Biochemist: The target is the DNA-directed RNA polymerase specialized sigma subunit, a sigma24-like protein: MSLETEFLQQIEKHKGVIFKISKMYMDNKNDQEDLFQEIIYQAWKSYPSFQGKSLFSTWLYRVALNTSIVFLRSDKKKINTSDIELSTINKRVENNDVEQQQLELMYKAIQKLGAIDKALIFYYLEDYSGKEIAAQMGITEVNVRVKLTRAKQKLKTLINELITQQ

The starting antibody Fv, numbered sequentially along its heavy (H:) and light (L:) chains, is: VH: QVQLVQSGAEVKKPGSSVKVSCKASGYTFTSYRISWVRQAPGQGLEYLGIINPFSDNDNYNEKFKGRVTITADKSTSTAYMELSSLRSEDTAVYYCARGGYVYWPYYGGLDVWGQGTMVTVSS VL: DVVMTQSPLSLPVTLGQPASISCRSSQSLVDDKGRTYLYWFQQRPGQSPRRLIYKVSNRDSGVPDRFSGSGSGTDFTLKISRVEAEDVGVYYCMQGVQFPYTFGQGTKLEIK

The two are predicted to dock like this:
């Protein structure tokens, strides 16, 4: 089995979470796909030096979030910041319309957070402990606790604002 | 075995729409893009558009933008191409073809082709 | 759009002799990482296209080794070392670097 085949088999198991990260950082489908592919590219470049000292998922998520932070701050993909494309809003109607609308509001709110707050929220939603988040982000556990509390409050406020505007 | 099986031939009147299906089997549907290409009688190949079934990101040749819609149904491993406002010059064989891996920037792909669907537009 | 130009458009060949098809692009097919996205397809009479060569020179599985691809930048060539009766059909080059992806006009290969 080639190194590339092994890598892609691991990516297949985690592509849903990686795409979730892309949706947290980018607000349109083209940028989301570009970021998704950039994450996989950066992870592939680093894969020969991944020594298995952590879970593949833990390593991959760190690569994904670091890539996303850099990608978000880059000028090369600042094309337009339209809130919603029409095709995105009404592309598909399913039995879970209420749940789908709530999920879209959550992503819209997360997309308004700063790059670091997005990463904190991601780890929180993935059930990482404060100690684990601190290790992953290279900050103190006290800083994680303070920053995460503030990020959760910002998110709550943003969700409520989006509901009121609807 | 990797296979793309398309819906049957269609005869349509000008101004109507056609929707061609492309059912994939033998591979993970969400891991590869699906492209649509057409060939008018006695003519060469013309690229219509592409979809990533995983992300639902779609892209279209500007020649057909506004008239073509490409979709994918993950639950049935089936891609669809709909062409509206049909004209006689839209008479062609329409092919679906498997594109590149969704994990990389597009690498051309088109390694597996459907059998083609003849669409005839006549009064 | 990237324009792909094939030469010749009609290619009568004596059975057992070599054949060569040229494809030229209006711009470089090389991406920012040095990879070249040029493909060759064969369409036998009454059949769907079949990919022969991907990324300039890589033969697909099941493609005879008498087919070879070469070239760089904007100039590419498909060669058949010894033409057989089953090689009759239309050959297309395609670029995969810039959307919309585009095909050459086709080269019709016939046995004299």
């Amino acid at each position: 089995m080639s190194l590339e085949t092994e890598f892609l088999q691991q990516i297949e198991k985690h592509k849903g979470v990686i795409f979730k990260i892309s949706k947290m950082y980018m607000d349109n489908k083209n940028d989301q796909e570009d970021l998704f592919q950039e994450i996989i590219y950066q992870a592939w470049k680093s894969y020969p030096s991944f020594q298995g000292k952590s879970l593949f998922s833990t390593w991959l998520y760190r690569v994904a979030l670091n890539t996303s932070i850099v990608f978000l701050r880059s000028d090369k993909k600042k094309i337009n910041t339209s809130d919603i494309e029409l095709s995105t809003i009404n592309k598909r109607v399913e039995n879970n319309d209420v749940e789908q609308q709530q999920l879209e509001l959550m992503y819209k709110a997360i997309q308004k957070l700063g790059a670091i707050d997005k990463a904190l929220i991601f780890y929180y939603l993935e059930d990482y402990s404060g100690k684990e988040i601190a290790a992953q982000m290279g900050i103190t556990e006290v800083n994680v606790r303070v920053k995460l509390t503030r990020a959760k409050q910002k998110l709550k406020t943003l969700i409520n604002e989006l509901i009121t505007q609807q | 075995q990797v296979q793309l099986v398309q819906s049957g031939a269609e005869v349509k009147k000008p101004g109507s729409s056609v929707k061609v299906s492309c059912k994939a089997s033998g591979y993970t549907f969400t891991s590869y893009r699906i492209s649509w290409v057409r060939q008018a009688p006695g003519q060469g190949l013309e690229y219509l558009g592409i979809i990533n079934p995983f992300s639902d990101n779609d892209n279209y040749n500007e020649k057909f933008k506004g008239r073509v819609t490409i979709t994918a149904d993950k639950s049935t491993s089936t891609a669809y191409m709909e062409l509206s406002s049909l004209r006689s010059e839209d008479t062609a064989v329409y092919y679906c073809a498997r594109g590149g891996y969704v994990y990389w920037p597009y690498y051309g792909g088109l390694d597996v082709w459907g059998q083609g669907t003849m669409v005839t537009v006549s009064s | 759009d990237v324009v792909m130009t094939q030469s010749p458009l009609s290619l009568p060949v004596t059975l057992g002799q070599p054949a060569s098809i040229s494809c030229r692009s209006s711009q470089s097919l090389v991406d920012d990482k040095g990879r070249t996205y040029l493909y060759w397809f064969q369409q036998r009479p009454g059949q769907s296209p079949r990919r022969l060569i991907y990324k300039v020179s890589n033969r697909d599985s099941g493609v005879p080794d008498r087919f070879s691809g070469s070239g760089s930048g904007t100039d590419f060539t498909l060669k058949i070392s010894r033409v057989e009766a089953e090689d009759v059909g239309v050959y297309y080059c395609m670029q995969g670097v810039q959307f919309p992806y585009t095909f050459g006009q086709g080269t019709k290969l016939e046995i004299k």

Structural biologist: Every structure and effect on binding here comes from computation rather than experiment.

Biochemist: The first mutant is H:Ser55Asp, in CDR-H2, where the serine rests against target Phe19. Would it likely compromise the binder's hold?

Structural biologist: Yes, the predicted hold weakens, and no reliable pose emerges. A carboxylate probably sits poorly beside an aromatic ring and near the target's acidic Glu33.

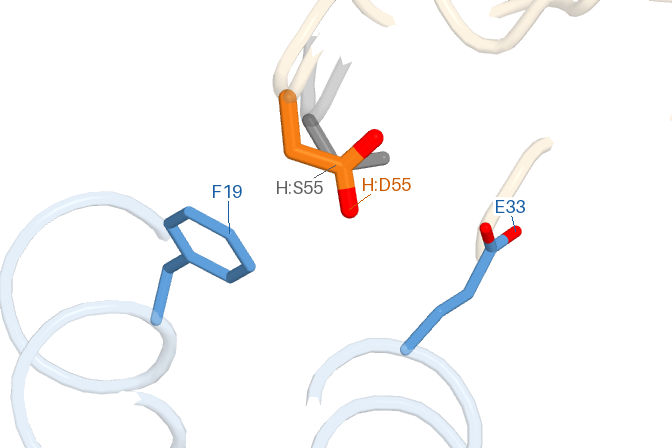
H:Ser55Asp is overlaid on the earlier pose, with the old side chain gray, the new one orange, and target Phe19 and Glu33 blue. These views use one predicted model apiece and draw its polar contacts as dashes; the description keeps to bonds found in a majority of the models.

Biochemist: Next door, H:Phe54 packs against target Lys15, Phe19 and Phe36. Does H:Phe54Leu reduce binding?

Structural biologist: Yes, it is predicted to. The mutant's placement is uncertain, but leucine may be unable to cover those side chains as the broad ring does.

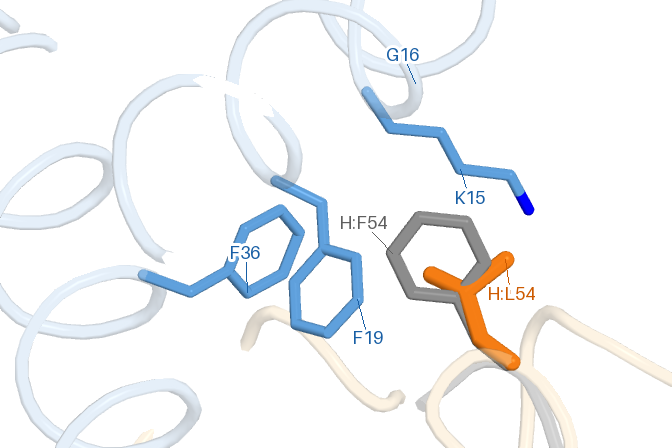
H:Phe54Leu is overlaid on the earlier pose beside target Lys15, Gly16, Phe19 and Phe36.

Biochemist: H:Asn52 touches target Glu33 and hydrogen-bonds to it. Should H:Asn52Asp be avoided?

Structural biologist: Yes, computed binding drops. There is no dependable pose, but aspartate would replace a hydrogen-bond donor with a negative charge facing another.

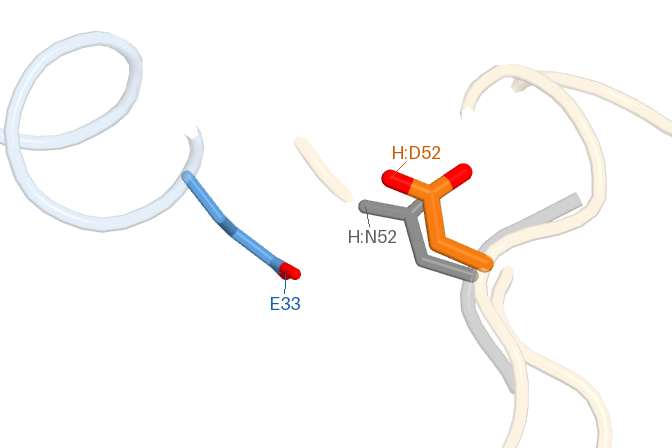
H:Asn52Asp is overlaid on the earlier pose beside target Glu33.

Biochemist: In CDR-H3, H:Val102 grazes target Phe36 and Gln37. H:Tyr103 lies against Leu8, Ile11, Lys15 and Phe36 of the target, and hydrogen-bonds to Glu12 and Lys15. Might H:Val102Ser + H:Tyr103Asn make a weaker binder?

Structural biologist: Yes, a weaker one in the predictions, with no settled pose, so the start remains the running best. Losing the tyrosine's packing is a plausible cause, though this mutant cannot separate the edits.

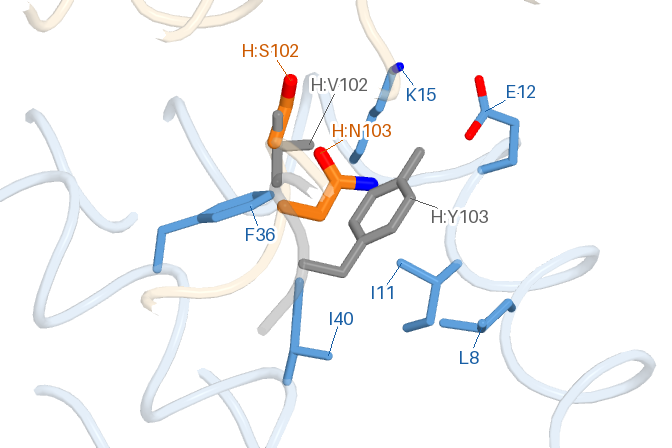
H:Val102Ser + H:Tyr103Asn is overlaid on the earlier pose among target Leu8, Ile11, Glu12, Lys15, Phe36 and Ile40.

Biochemist: Back at the serine beside target Phe19, would H:Ser55Phe likely compromise the hold?

Structural biologist: Unlikely; the modelled hold tightens, making this the running best. The ring keeps target Phe19 and reaches Gln32, Glu33 and Phe36, probably burying surface that serine leaves open. Elsewhere, H:Val102 gains a backbone hydrogen bond to target Gln37, while H:Asn57 stops packing against Glu33.

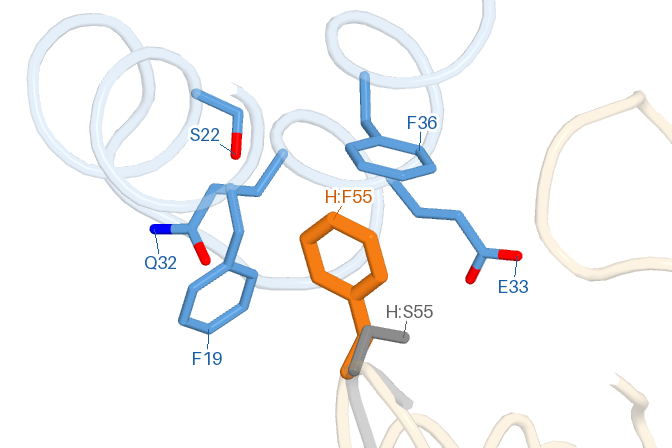
H:Ser55Phe is shown with target Phe19, Ser22, Gln32, Glu33 and Phe36.

Biochemist: H:Asp56 makes a backbone hydrogen bond and a salt bridge to target Lys29, but also lies near the target's like-charged Glu94. Does H:Asp56Trp reduce binding?

Structural biologist: Yes, predicted binding falls sharply, and the mutant cannot be placed reliably. Losing the salt bridge and accommodating a bulky indole probably outweigh any relief from repulsion.

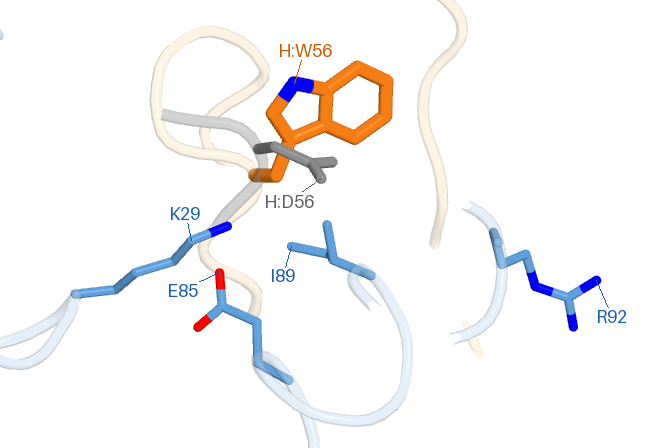
H:Asp56Trp is shown with target Lys29, Glu85, Ile89 and Arg92.

Biochemist: In CDR-H1, H:Arg33 forms a salt bridge with target Glu33. Should H:Arg33Ser be avoided?

Structural biologist: No, it boosts predicted binding and joins H:Ser55Phe in the running best. The serine has no steady target contact. H:Asn59 gains a hydrogen bond to target Asn30, and H:Trp104 reaches target Phe7, while H:Thr30 and H:Ser31 lose their hydrogen bonds and H:Phe55 leaves target Gln32. That exchange does not clearly explain the gain; perhaps arginine crowds a glutamate that already has partners.

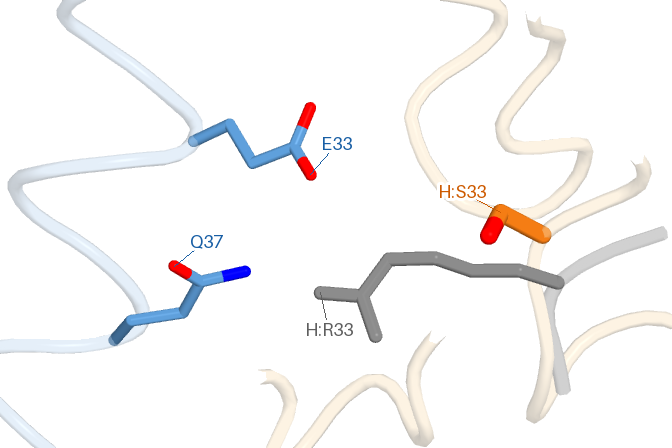
H:Arg33Ser is shown with target Glu33 and Gln37.

Biochemist: H:Trp104, in CDR-H3, now sits against target Phe7, Leu8, Ile40 and Trp44. I wonder whether H:Trp104Phe makes a weaker binder.

Structural biologist: Yes, it is predicted to be far weaker, with no trustworthy pose. With the surrounding binder residues as they are, the smaller ring may underfill this hydrophobic patch.

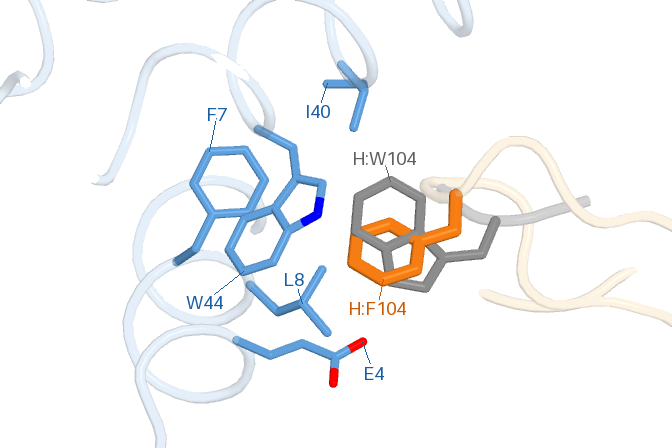
H:Trp104Phe is shown with target Glu4, Phe7, Leu8, Ile40 and Trp44.

Biochemist: In CDR-L1, L:Lys33 forms a salt bridge with target Glu38 and leans on Tyr41. Would L:Lys33Met likely compromise the hold?

Structural biologist: Yes, severely, according to the prediction. The new contacts are uncertain, but methionine offers similar length without the charge, which points to the lost salt bridge.

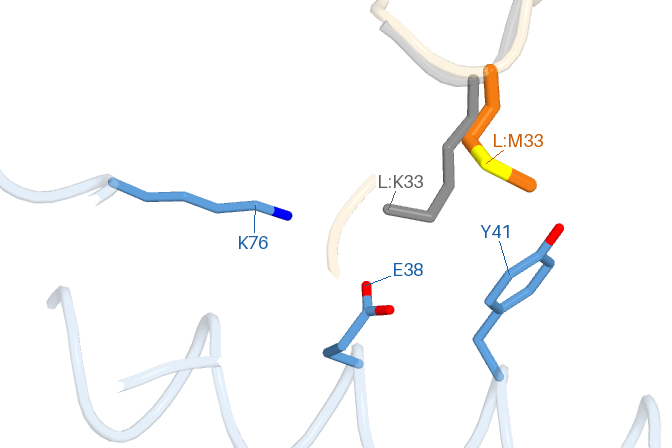
L:Lys33Met is overlaid on the earlier pose beside target Glu38, Tyr41 and Lys76.

Biochemist: H:Phe55 touches target Phe19, Glu33 and Phe36, while H:Asp58 in the same loop has no lasting target contact. Does H:Phe55Leu + H:Asp58Thr reduce binding?

Structural biologist: Yes, computed binding is greatly reduced, and no pose is convincing. Branched leucine may fit the patch poorly, or the aspartate may support the loop's shape. Neither edit can be singled out.

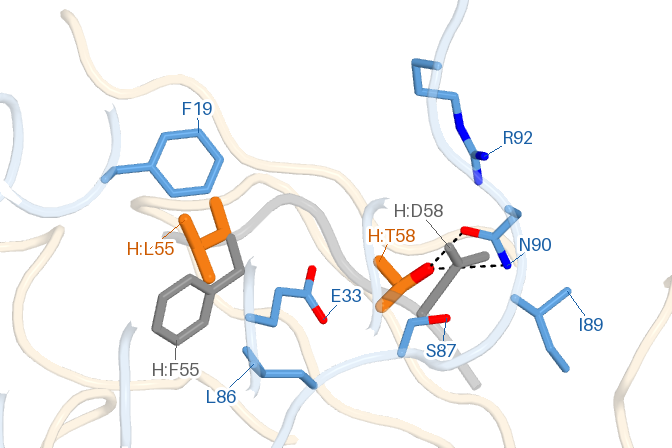
H:Phe55Leu + H:Asp58Thr is shown with target residues including Phe19, Glu33, Leu86 and Ile89.

Biochemist: H:Val102 only brushes target Phe36 and Gln37 in the running best. Should H:Val102Leu be avoided?

Structural biologist: As a lone edit here, yes; predicted binding drops steeply. Leucine packs against target Lys15 and Phe36, but the binder shifts. H:Ser31 and H:Tyr101 gain contacts, while CDR-H2 loses the links from H:Asn52 to target Glu33, H:Asp56 to Lys29 and H:Asn57 to Asn30, the middle one a salt bridge. In this setting, the extra bulk seems to displace that polar network.

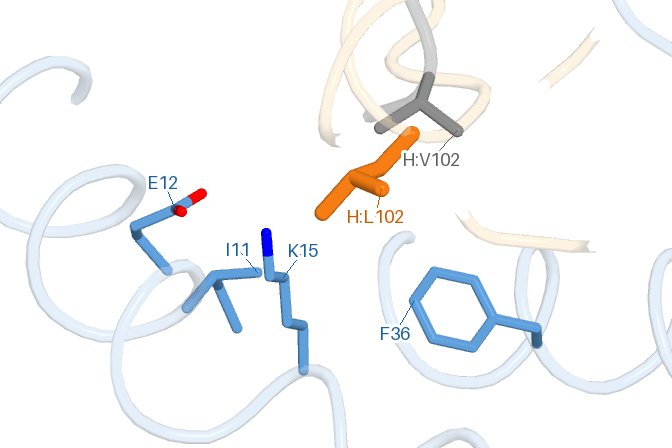
H:Val102Leu is shown with target Ile11, Glu12, Lys15 and Phe36.

Biochemist: H:Tyr103 nestles among target Leu8, Ile11, Lys15, Phe36 and Ile40, and hydrogen-bonds to Glu12. Could you tell me whether H:Tyr103Ala makes a weaker binder?

Structural biologist: Yes, a much weaker one is expected. Alanine retains only target Phe36 and Ile40, and the pose moves. Despite gains at H:Ser31 and H:Tyr101, polar contacts break at H:Asn52, H:Asp56 and H:Asn59. The tyrosine probably both fills the space between helices and sets the binder's orientation.

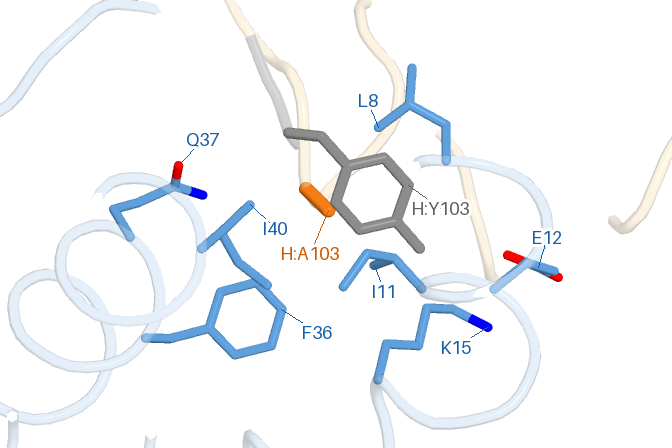
H:Tyr103Ala is shown with target Leu8, Ile11, Glu12, Lys15, Phe36, Gln37 and Ile40.

Biochemist: In CDR-H2, H:Asn57 rests on target Lys29 and hydrogen-bonds to Asn30 and Glu33. Would H:Asn57Arg likely compromise the hold?

Structural biologist: Yes, the modelled hold is far weaker. Arginine keeps a bond to target Asn30 and packs against Glu33, forming a salt bridge, and H:Ser31 and H:Tyr101 again gain contacts. But H:Asn52 loses its hydrogen bond to that glutamate, and H:Asp56 its links to target Lys29. The new charge pair apparently costs more than it supplies.

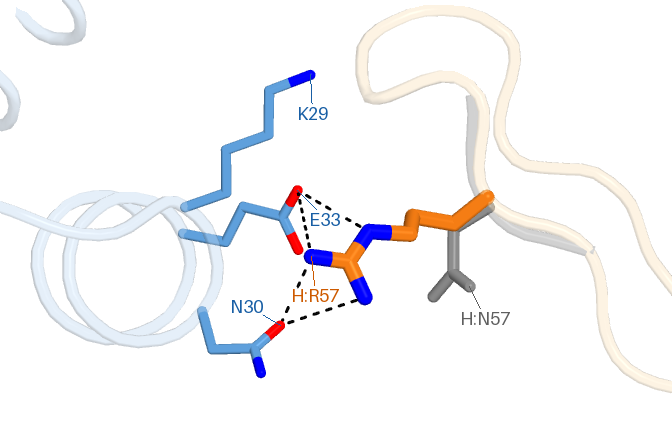
H:Asn57Arg is shown with target Lys29, Asn30 and Glu33, with the old binder overlaid on the new pose.

Biochemist: H:Phe55 still contacts target Phe19, Glu33 and Phe36. Does H:Phe55Met reduce binding?

Structural biologist: No, predicted binding increases, and this becomes the running best. Methionine keeps those partners and adds target Gln32. H:Thr30 and H:Ser31 regain hydrogen bonds to target Lys15 and Glu12, respectively, and H:Tyr101 meets target Leu8. A flexible, unbranched side chain may fill the patch while letting neighboring loops settle.

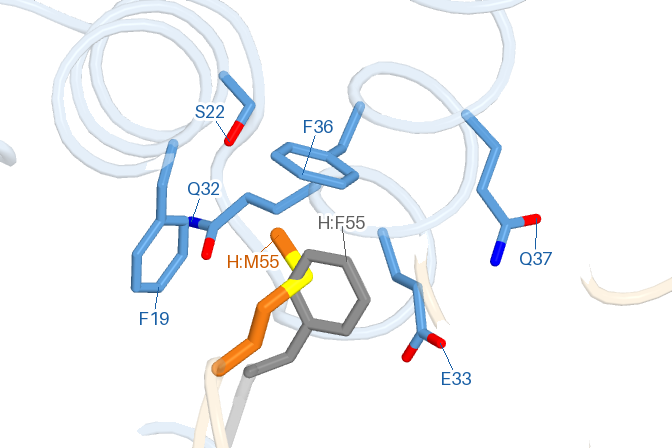
H:Phe55Met is shown with target Phe19, Ser22, Gln32, Glu33, Phe36 and Gln37.

Biochemist: L:Lys33 still pairs with target Glu38 and touches Tyr41. Should L:Lys33Asn be avoided?

Structural biologist: Yes, computed binding drops. Asparagine keeps the tyrosine contact but loses the salt bridge. As with methionine at this position, the missing positive charge is the likely cause.

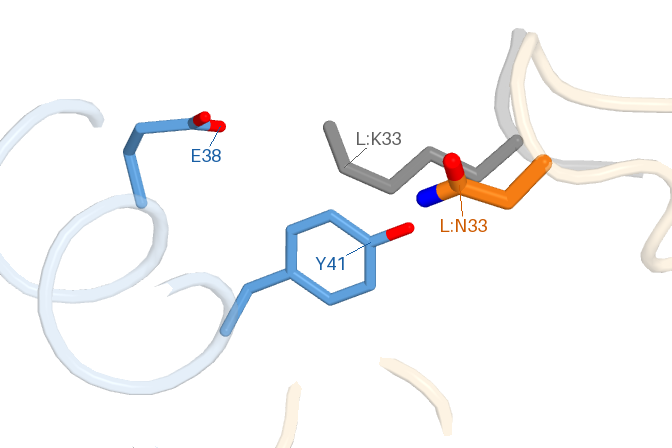
L:Lys33Asn is shown with target Glu38 and Tyr41.

Biochemist: H:Val102 now makes a backbone hydrogen bond to target Gln37, and H:Trp104 covers target Phe7, Leu8, Ile40 and Trp44. I wonder whether H:Val102Leu + H:Trp104Phe makes a weaker binder.

Structural biologist: Not weaker; it is predicted to be stronger, and both edits are kept. Leucine lightly touches target Glu33, Phe36 and Gln37. Phenylalanine retains target Phe7, Leu8 and Trp44, trading Ile40 for Glu4. Each edit alone fares far worse, so growing one side chain may compensate for shrinking the other. However, those single mutants carry H:Phe55, so H:Met55 could also matter.

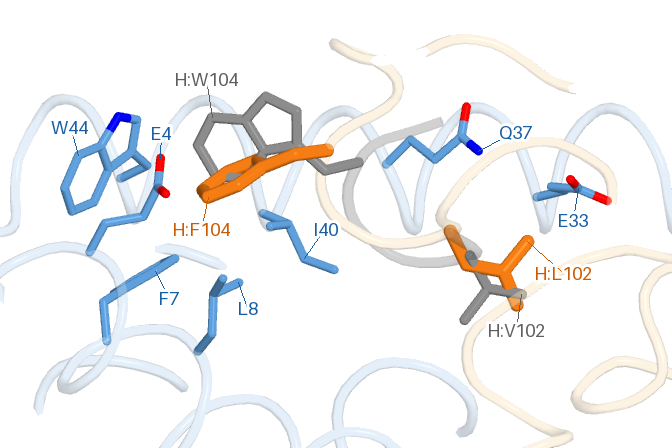
H:Val102Leu + H:Trp104Phe is shown with target Glu4, Phe7, Leu8, Glu33, Gln37, Ile40 and Trp44.

Biochemist: Which design is best overall?

Structural biologist: That last mutant, which carries H:Arg33Ser + H:Ser55Met + H:Val102Leu + H:Trp104Phe. Its predicted binding is far better than the start's, and its interface is modelled with confidence. Its sequence is: VH: QVQLVQSGAEVKKPGSSVKVSCKASGYTFTSYSISWVRQAPGQGLEYLGIINPFMDNDNYNEKFKGRVTITADKSTSTAYMELSSLRSEDTAVYYCARGGYLYFPYYGGLDVWGQGTMVTVSS VL: DVVMTQSPLSLPVTLGQPASISCRSSQSLVDDKGRTYLYWFQQRPGQSPRRLIYKVSNRDSGVPDRFSGSGSGTDFTLKISRVEAEDVGVYYCMQGVQFPYTFGQGTKLEIK

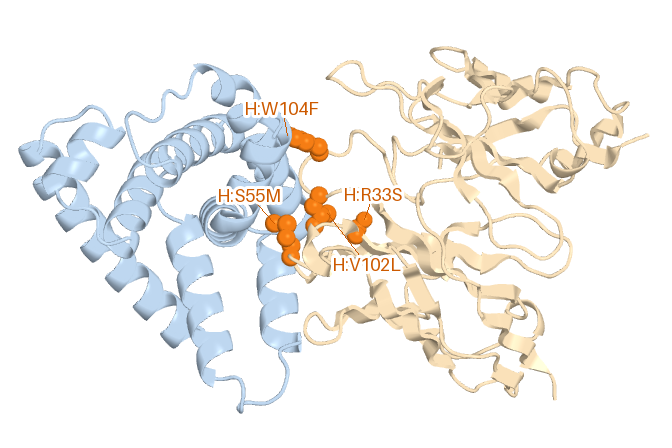
The final complex shows the target in pale blue and the binder in pale orange, with side chains that differ from the start as orange spheres.

Biochemist: So what does this target want from a binder?

Structural biologist: The predictions favor hydrophobic cover across its helices. H:Tyr103 fills the space around target Leu8, Ile11, Phe36 and Ile40 while bonding to Glu12 and Lys15. Aromatic H:Phe54 and flexible H:Met55 cover target Phe19 and Phe36. An aromatic ring at H:104 meets target Phe7, Leu8 and Trp44, with phenylalanine favored only in the design that also has H:Leu102 and H:Met55.

Around that core, they favor matched polar partners: neutral amides at H:Asn52 and H:Asn57 for target Glu33, a negative H:Asp56 for target Lys29, and a positive L:Lys33 for target Glu38. They disfavor aspartate at H:52 or H:55, smaller side chains at H:54 or H:103, and changing H:102 or H:104 alone. They also favor serine at H:33 and asparagine at H:57 over arginine, even though arginine forms a salt bridge from either position.